The target is a bacterial protein, the antitoxin SocA-like Panacea domain-containing protein.

Target sequence: MALSKYEYSMELLAAMACKTIAEQKKIPQIKAFDSFIKSKTANMLFDERTAFWCNGPDYIADEYNREMESRVR

Starting nanobody sequence: QVQLVESGGGLVQAGGSLRLSCAASGRTFSIRAYGWFRRAPGKEREFVATILAAVGFPFYTDSVKGRFTISRDHAKNTVSLQMNSLRPEDTAVYYCAASDKRTFGILEKDYDYWGQGTRVTVSA

Predicted structure:
């Protein structure tokens, strides 16, 4: 069953953003993926209404980093 | 809603290879990720690998990275786990799982659909 172009684009961007995050944080990709997929930034990416998928993976990674900093780990 | 059926388990000598297959049926258009988990004797079920449904991007737990490969065949609606360089510690019941959640991950609770499991035994 074929997925929509929108869903394909969102998954690709999520994977690319996770690669960027993993490189920036010097952590394994699986750890970055687990943290990113559960974040508010990921929820925005997958919400069609936001059009967040129009942004590049670096922008998405930056939004994720901003979100994590606001949580005061 | 979604049914998963694993196959391909069996007995194999250490160093050998085995390929597991998972056939998905039902409302599979909503699935965001497919995964493999395993339960070794006396242990809790643990994450092995996951693959994103659309792009096919894989993630692996550290202990299997480089030895196992998760893949998906869109035409056959199957998910496979190629297991190479098997060791006795890989002995477990392997489960196929699927998630239709937007925020899926690597935990059991992130997956709503489960197969019955297929046993893999790796002898010394």
């Amino acid at each position: 069953m074929a997925l929509s172009k929108y869903e394909y684009s969102m998954e690709l961007l999520a994977a690319m953003a996770c690669k960027t995050i993993a490189e920036q944080k010097k952590i394994p990709q699986i750890k970055a993926f687990d943290s990113f997929i559960k974040s508010k930034t990921a929820n925005m990416l997958f919400d069609e209404r936001t059009a967040f998928w129009c942004n590049g993976p670096d922008y998405i990674a930056d939004e994720y980093n901003r979100e994590m900093e606001s949580r005061v780990r | 809603q979604v049914q998963l059926v694993e196959s391909g388990g069996g007995l194999v000598q250490a160093g050998g290879s085995l390929r597991l297959s998972c056939a998905a049926s039902g409302r599979t258009f909503s699935i965001r990720a497919y995964g493999w988990f395993r339960r070794a004797p006396g242990k809790e079920r643990e994450f092995v690998a996951t693959i994103l449904a659309a792009v096919g991007f894989p993630f692996y737990t550290d202990s299997v990275k480089g030895r196992f490969t998760i893949s998906r065949d869109h035409a056959k609606n199957t998910v496979s786990l190629q297991m190479n360089s098997l060791r006795p510690e890989d002995t477990a019941v392997y489960y196929c799982a699927a998630s239709d959640k937007r925020t899926f991950g690597i935990l059991e609770k992130d997956y709503d659909y489960w197969g019955q499991g297929t046993r893999v035994t790796v002898s010394a």

Every structure and binding outcome here comes from a computed prediction of the interface, not from a measurement.

Round 1. What happens on mutating leucine 52 to asparagine in the binder's CDR2 loop?

Prediction: Computed binding goes down against the baseline, here the starting nanobody. Neither design is reliably placed on the target, so contacts cannot explain the result.

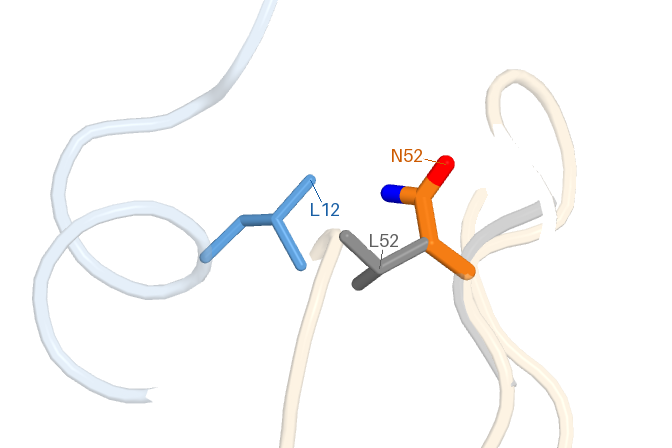
Leucine 52 to asparagine near target Leu12, with the old side chain gray, the new one orange and target residues blue. These views use one predicted model apiece and draw its polar contacts as dashes; the text counts only contacts that most of the models share.

Round 2. How does leucine 107 to isoleucine, in CDR3, fare?

Prediction: It comes out behind. The side chain stays hydrophobic and only its branching moves, but without a dependable pose the cause is unclear.

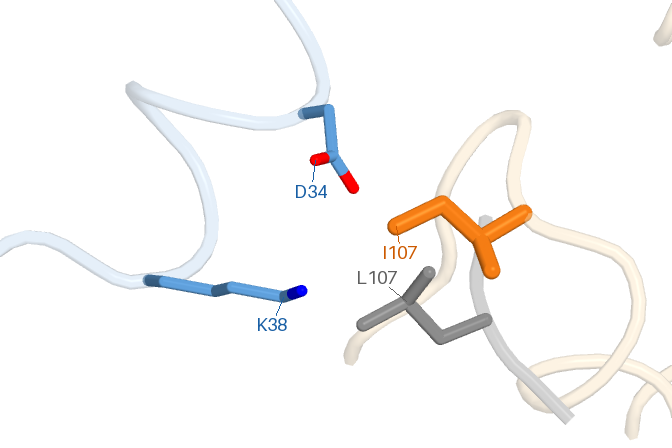
Leucine 107 to isoleucine, with target Asp34 and Lys38.

Round 3. What follows from phenylalanine 57 to isoleucine plus phenylalanine 59 to valine in CDR2?

Prediction: The pair is predicted to diminish binding. Both aromatic rings give way to smaller aliphatic groups, the pose stays uncertain, and neither mutation can be blamed alone.

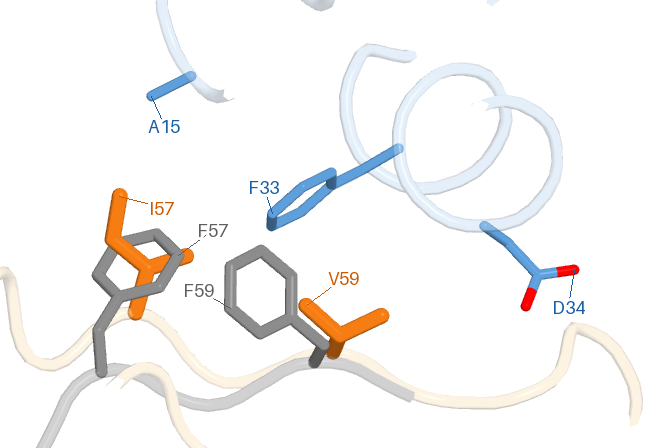
Phenylalanine 57 to isoleucine and phenylalanine 59 to valine, with target Ala15, Phe33 and Asp34.

Round 4. What does phenylalanine 59 to tryptophan do?

Prediction: Computed binding is about unchanged, so the baseline stays. The variant does adopt a defined pose, its larger ring lying against target Ala15, Cys18, Gln29, Ile30 and Phe33. This mostly hydrophobic patch suits an aromatic group, yet no clear gain follows.

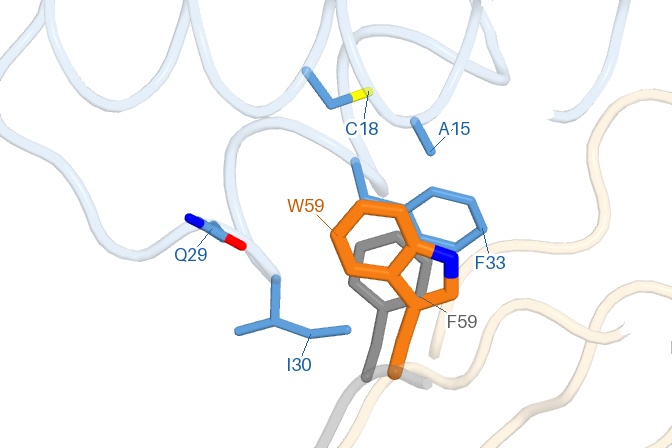
Phenylalanine 59 to tryptophan, with target Ala15, Cys18, Gln29, Ile30 and Phe33.

Round 5. What about arginine 102 to isoleucine with threonine 103 to leucine in CDR3?

Prediction: The pair comes out about level and is not kept. Binder Ile102 rests on target Phe46, and binder Leu103 on target Ile37, Ala42, Asn43 and Phe46. Both find nonpolar partners, without an evident advantage.

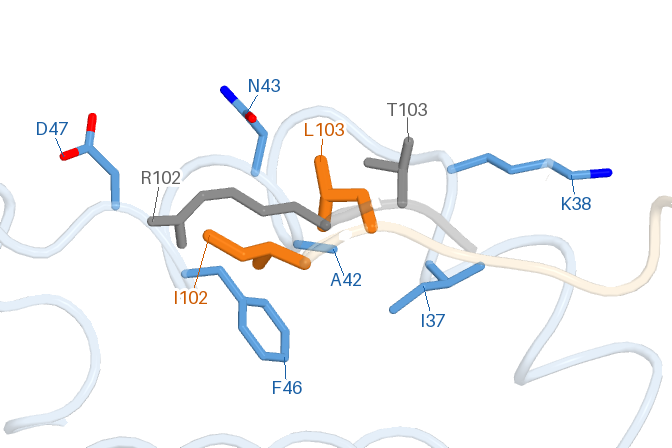
Arginine 102 to isoleucine and threonine 103 to leucine, with target Ile37, Ala42, Asn43 and Phe46.

Round 6. How does CDR2 respond to phenylalanine 59 to glycine?

Prediction: The mutation is predicted to destabilize the complex. Glycine removes the ring and loosens the backbone; either might matter, though there is no trustworthy pose to check.

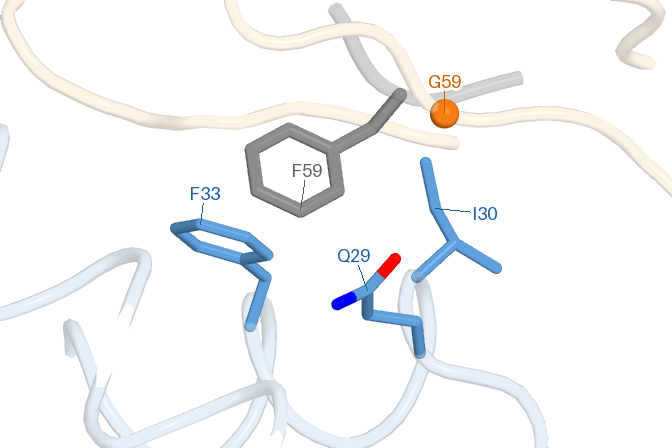
Phenylalanine 59 to glycine, with target Gln29, Ile30 and Phe33.

Round 7. What comes of arginine 102 to proline in CDR3?

Prediction: Computed binding holds roughly steady, and the baseline remains. Proline removes a charge and restricts the backbone, but the binder's placement is still unresolved.

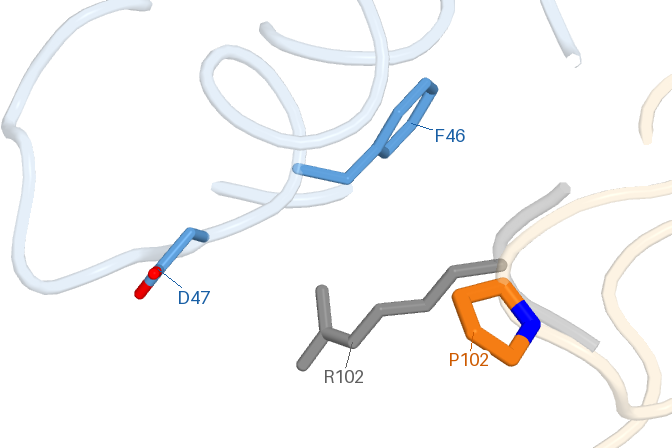
Arginine 102 to proline, with target Phe46 and Asp47.

Round 8. What if arginine 32 to leucine in CDR1 accompanies glycine 105 to arginine in CDR3?

Prediction: This design comes out behind. One loop loses a positive charge while another gains charge and bulk, and no reliable contacts show which matters.

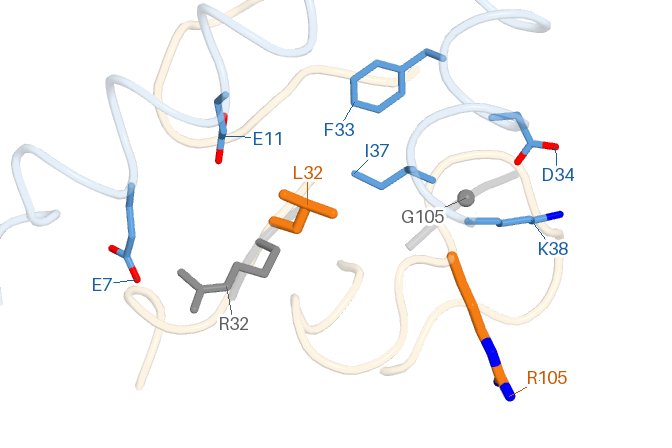
Arginine 32 to leucine and glycine 105 to arginine, with target Glu7, Glu11, Asp34 and Lys38.

Round 9. How does threonine 103 to methionine, in CDR3, compare?

Prediction: It roughly ties with the baseline and is set aside. The model now settles on a pose, in which the long, flexible side chain reaches target Ile37 and Asn43 to little effect.

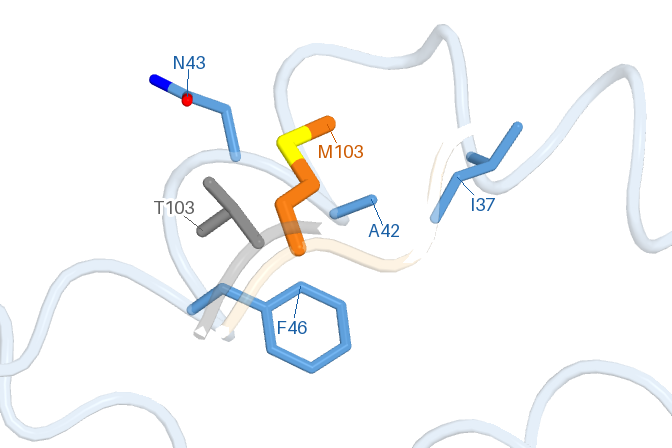
Threonine 103 to methionine, with target Ile37, Ala42, Asn43 and Phe46.

Round 10. What does phenylalanine 104 to isoleucine do in the same loop?

Prediction: Computed binding hardly moves, and the mutation is not adopted. With either hydrophobic side chain, the pose is too uncertain to interpret.

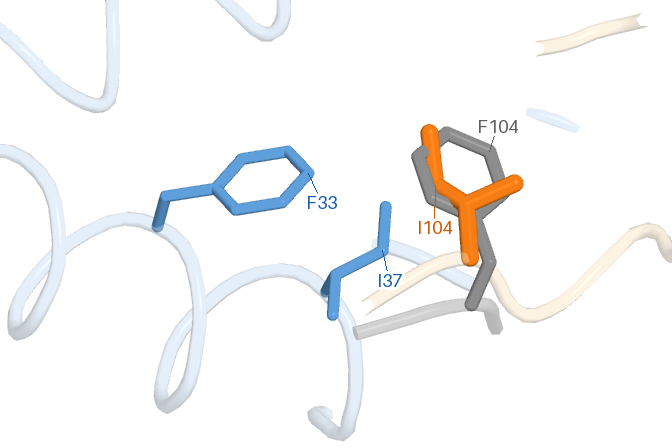
Phenylalanine 104 to isoleucine, with target Phe33 and Ile37.

Round 11. What is the effect of alanine 53 to serine in CDR2?

Prediction: It is predicted to boost binding greatly and becomes the baseline. The previously unplaced binder now has a defined pose, although its Ser53 only grazes target Glu11. So faint a contact does not explain the gain; the added hydroxyl may instead favor a loop shape that fits the target.

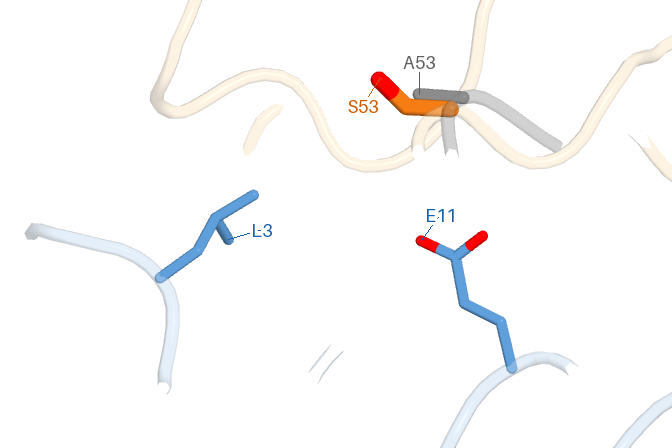
Alanine 53 to serine, with target Leu3 and Glu11.

Round 12. On this baseline, how do leucine 52 to asparagine in CDR2 and arginine 102 to threonine in CDR3 fare together?

Prediction: Computed binding goes down sharply. In the baseline, binder Leu52 nestles against target Glu11 and Phe33, while binder Arg102 brushes target Ile37, Asn43, Phe46 and Asp47. The variant loses its reliable pose. A polar amide probably replaces leucine poorly beside an aromatic ring, consistent with round 1, but the threonine may contribute too.

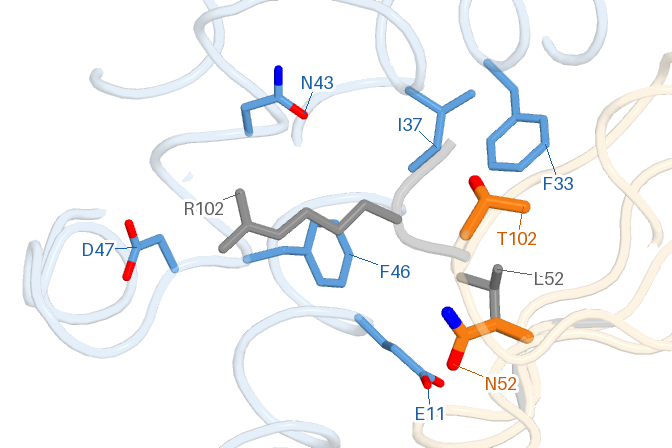
Leucine 52 to asparagine and arginine 102 to threonine, overlaid on the earlier pose with target Glu11, Phe33, Ile37 and Phe46.

Round 13. What results from phenylalanine 57 to tyrosine in CDR2 plus threonine 103 to asparagine in CDR3?

Prediction: The pair comes out ahead, and both join Ser53 in the baseline. Binder Tyr57 keeps the ring's contact with target Ala15 and adds a hydrogen bond to target Gln29. Binder Asn103 skims target Ile37, as threonine does, and now Lys38 too, while binder Phe104 loses its packing against target Ile37. The hydrogen bond may help, but neither mutation is tested alone.

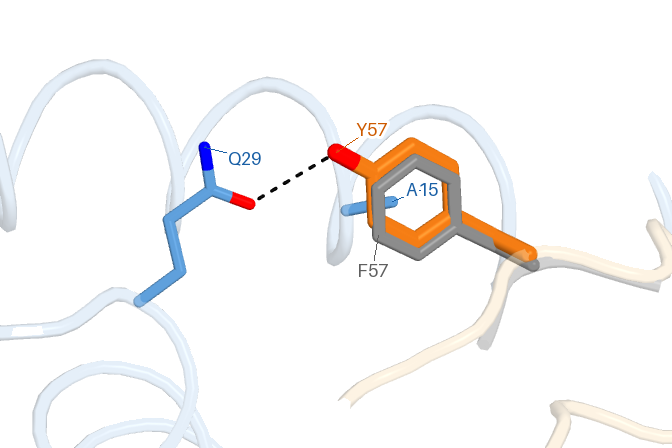
Phenylalanine 57 to tyrosine, with target Ala15 and Gln29.

Round 14. What happens with phenylalanine 104 to alanine in CDR3?

Prediction: The mutation is predicted to stabilize the complex and is carried forward. The old ring presses on target Phe33, whereas alanine only lightly meets Phe33 and Ile37. Elsewhere, binder Thr50, Phe59 and Arg102 gain packing against target Phe33, Ala15 and Glu11, respectively, while binder Arg32 and Ala54 lose theirs against target Leu3 and Tyr8. Removing the bulky ring seems to let the binder reseat itself.

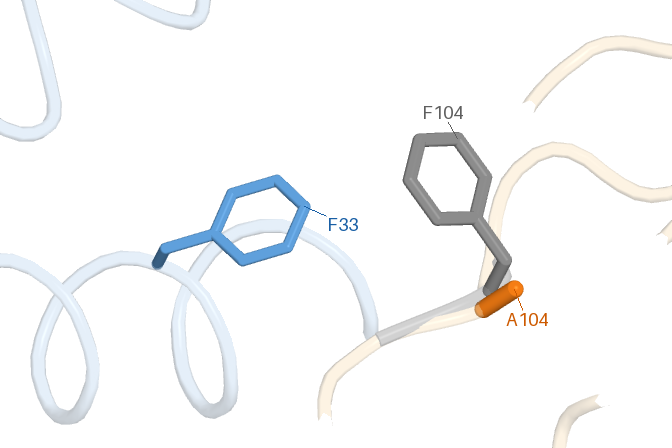
Phenylalanine 104 to alanine, with target Phe33.

Round 15. How does the neighboring mutation, glycine 105 to aspartate, fare?

Prediction: It comes out far behind. Binder Gly105 lies just within reach of target Phe33, Asp34, Ile37 and Lys38, and with aspartate the pose becomes uncertain. The new side chain may crowd this helix, repel target Asp34 or disfavor a backbone shape that glycine allows.

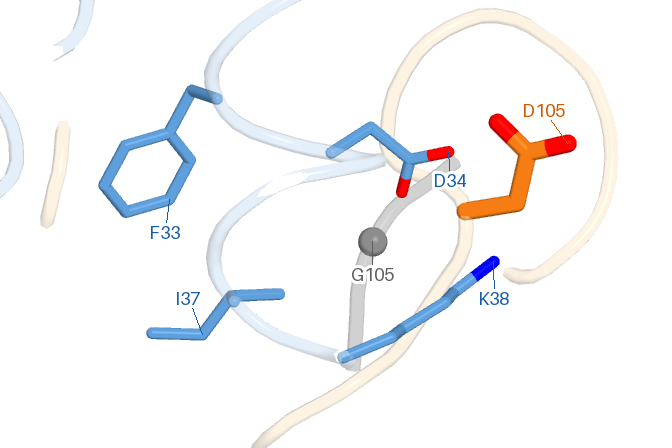
Glycine 105 to aspartate, with target Phe33, Asp34, Ile37 and Lys38.

Round 16. What about valine 55 to histidine in CDR2 with arginine 102 to isoleucine in CDR3?

Prediction: Together they are predicted to diminish binding greatly. Like valine, binder His55 contacts target Tyr8, Glu11 and Leu12 and makes a backbone hydrogen bond to Glu11. Binder Ile102 still meets target Phe46 but loses arginine's packing and salt bridge with target Glu11. That loss is a plausible cause, since the neutral replacements in rounds 5 and 7 start from a design with no established bridge. Histidine's share cannot be separated, however.

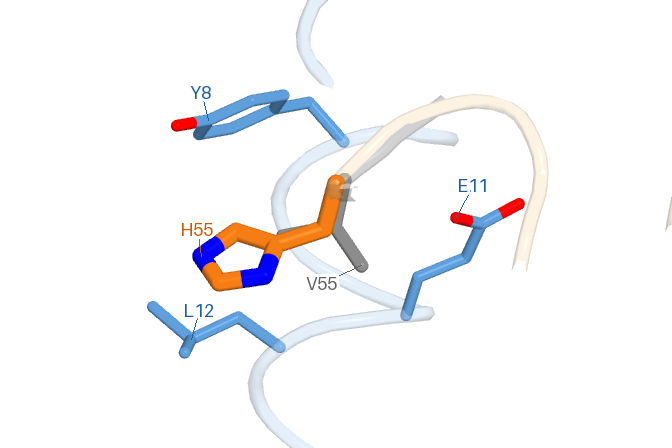
Valine 55 to histidine, with target Tyr8, Glu11 and Leu12.

Round 17. What follows from phenylalanine 59 to methionine in CDR2 plus glycine 105 to aspartate in CDR3?

Prediction: Computed binding goes down steeply. In the baseline, binder Phe59 covers target Ala15, Ile30 and Phe33, and binder Gly105 skirts the helix around target Asp34. The variant cannot be placed reliably. Aspartate alone causes a large drop in round 15, so methionine's effect is unknown.

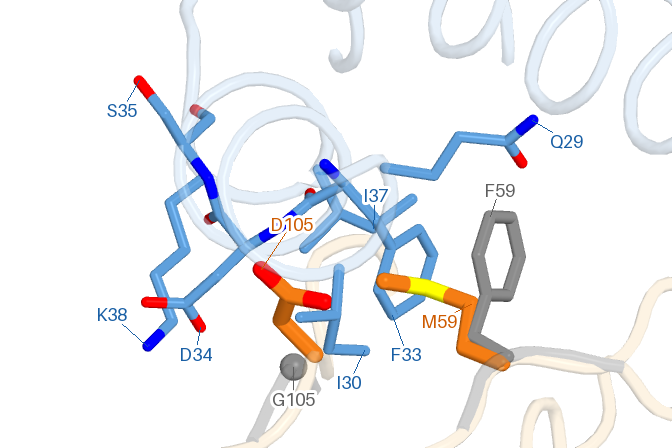
Phenylalanine 59 to methionine and glycine 105 to aspartate, overlaid on the earlier pose with target Ile30, Phe33, Asp34 and Lys38.

The best design is the baseline from round 14, which comes out far ahead of the start in the prediction and has a confidently modelled interface. It combines alanine 53 to serine, phenylalanine 57 to tyrosine, threonine 103 to asparagine and phenylalanine 104 to alanine.

Final sequence: QVQLVESGGGLVQAGGSLRLSCAASGRTFSIRAYGWFRRAPGKEREFVATILSAVGYPFYTDSVKGRFTISRDHAKNTVSLQMNSLRPEDTAVYYCAASDKRNAGILEKDYDYWGQGTRVTVSA

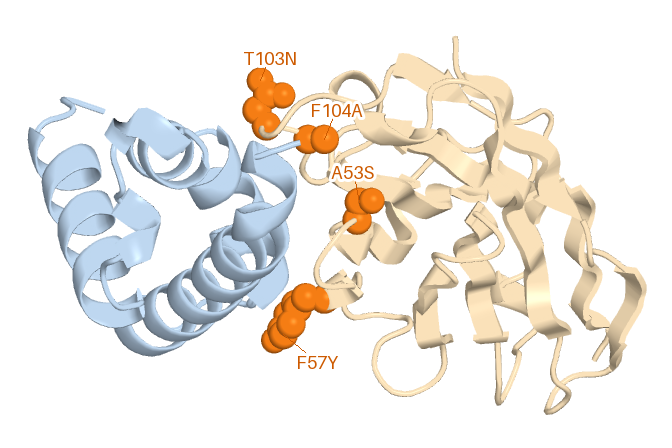
The final complex, with the target pale blue, the binder pale orange and side chains that differ from the start as orange spheres.

For this largely helical site, the predictions favor a hydrophobic surface built mainly from CDR2. Binder Leu52 meets target Glu11 and Phe33, and binder Val55 meets target Tyr8, Glu11 and Leu12. The binder's aromatic Tyr57 and Phe59 share target Ala15, with Phe59 also covering target Ile30 and Phe33, supported by binder Thr50 and framework Phe47.

Polar contacts complete the modelled interface. Target Glu11 takes backbone hydrogen bonds from binder Ala54 and Val55 and a salt bridge from binder Arg102. Binder Arg32 and Asp110 pair with the opposite charges of target Glu7 and Lys38. Binder Ile106 lies against target Ile30 and Asp34, with a backbone hydrogen bond to the latter.

Within the binder, the predictions favor serine at 53, a small side chain at 104 and glycine at 105. Tyr57 and Asn103 are favored as a pair; in the final model Asn103 rests on target Lys38, while the hydrogen bond to target Gln29 is no longer seen. The predictions argue against asparagine at 52, glycine at 59, aspartate at 105, isoleucine at 107 and, less certainly, giving up arginine at 102 once its salt bridge forms.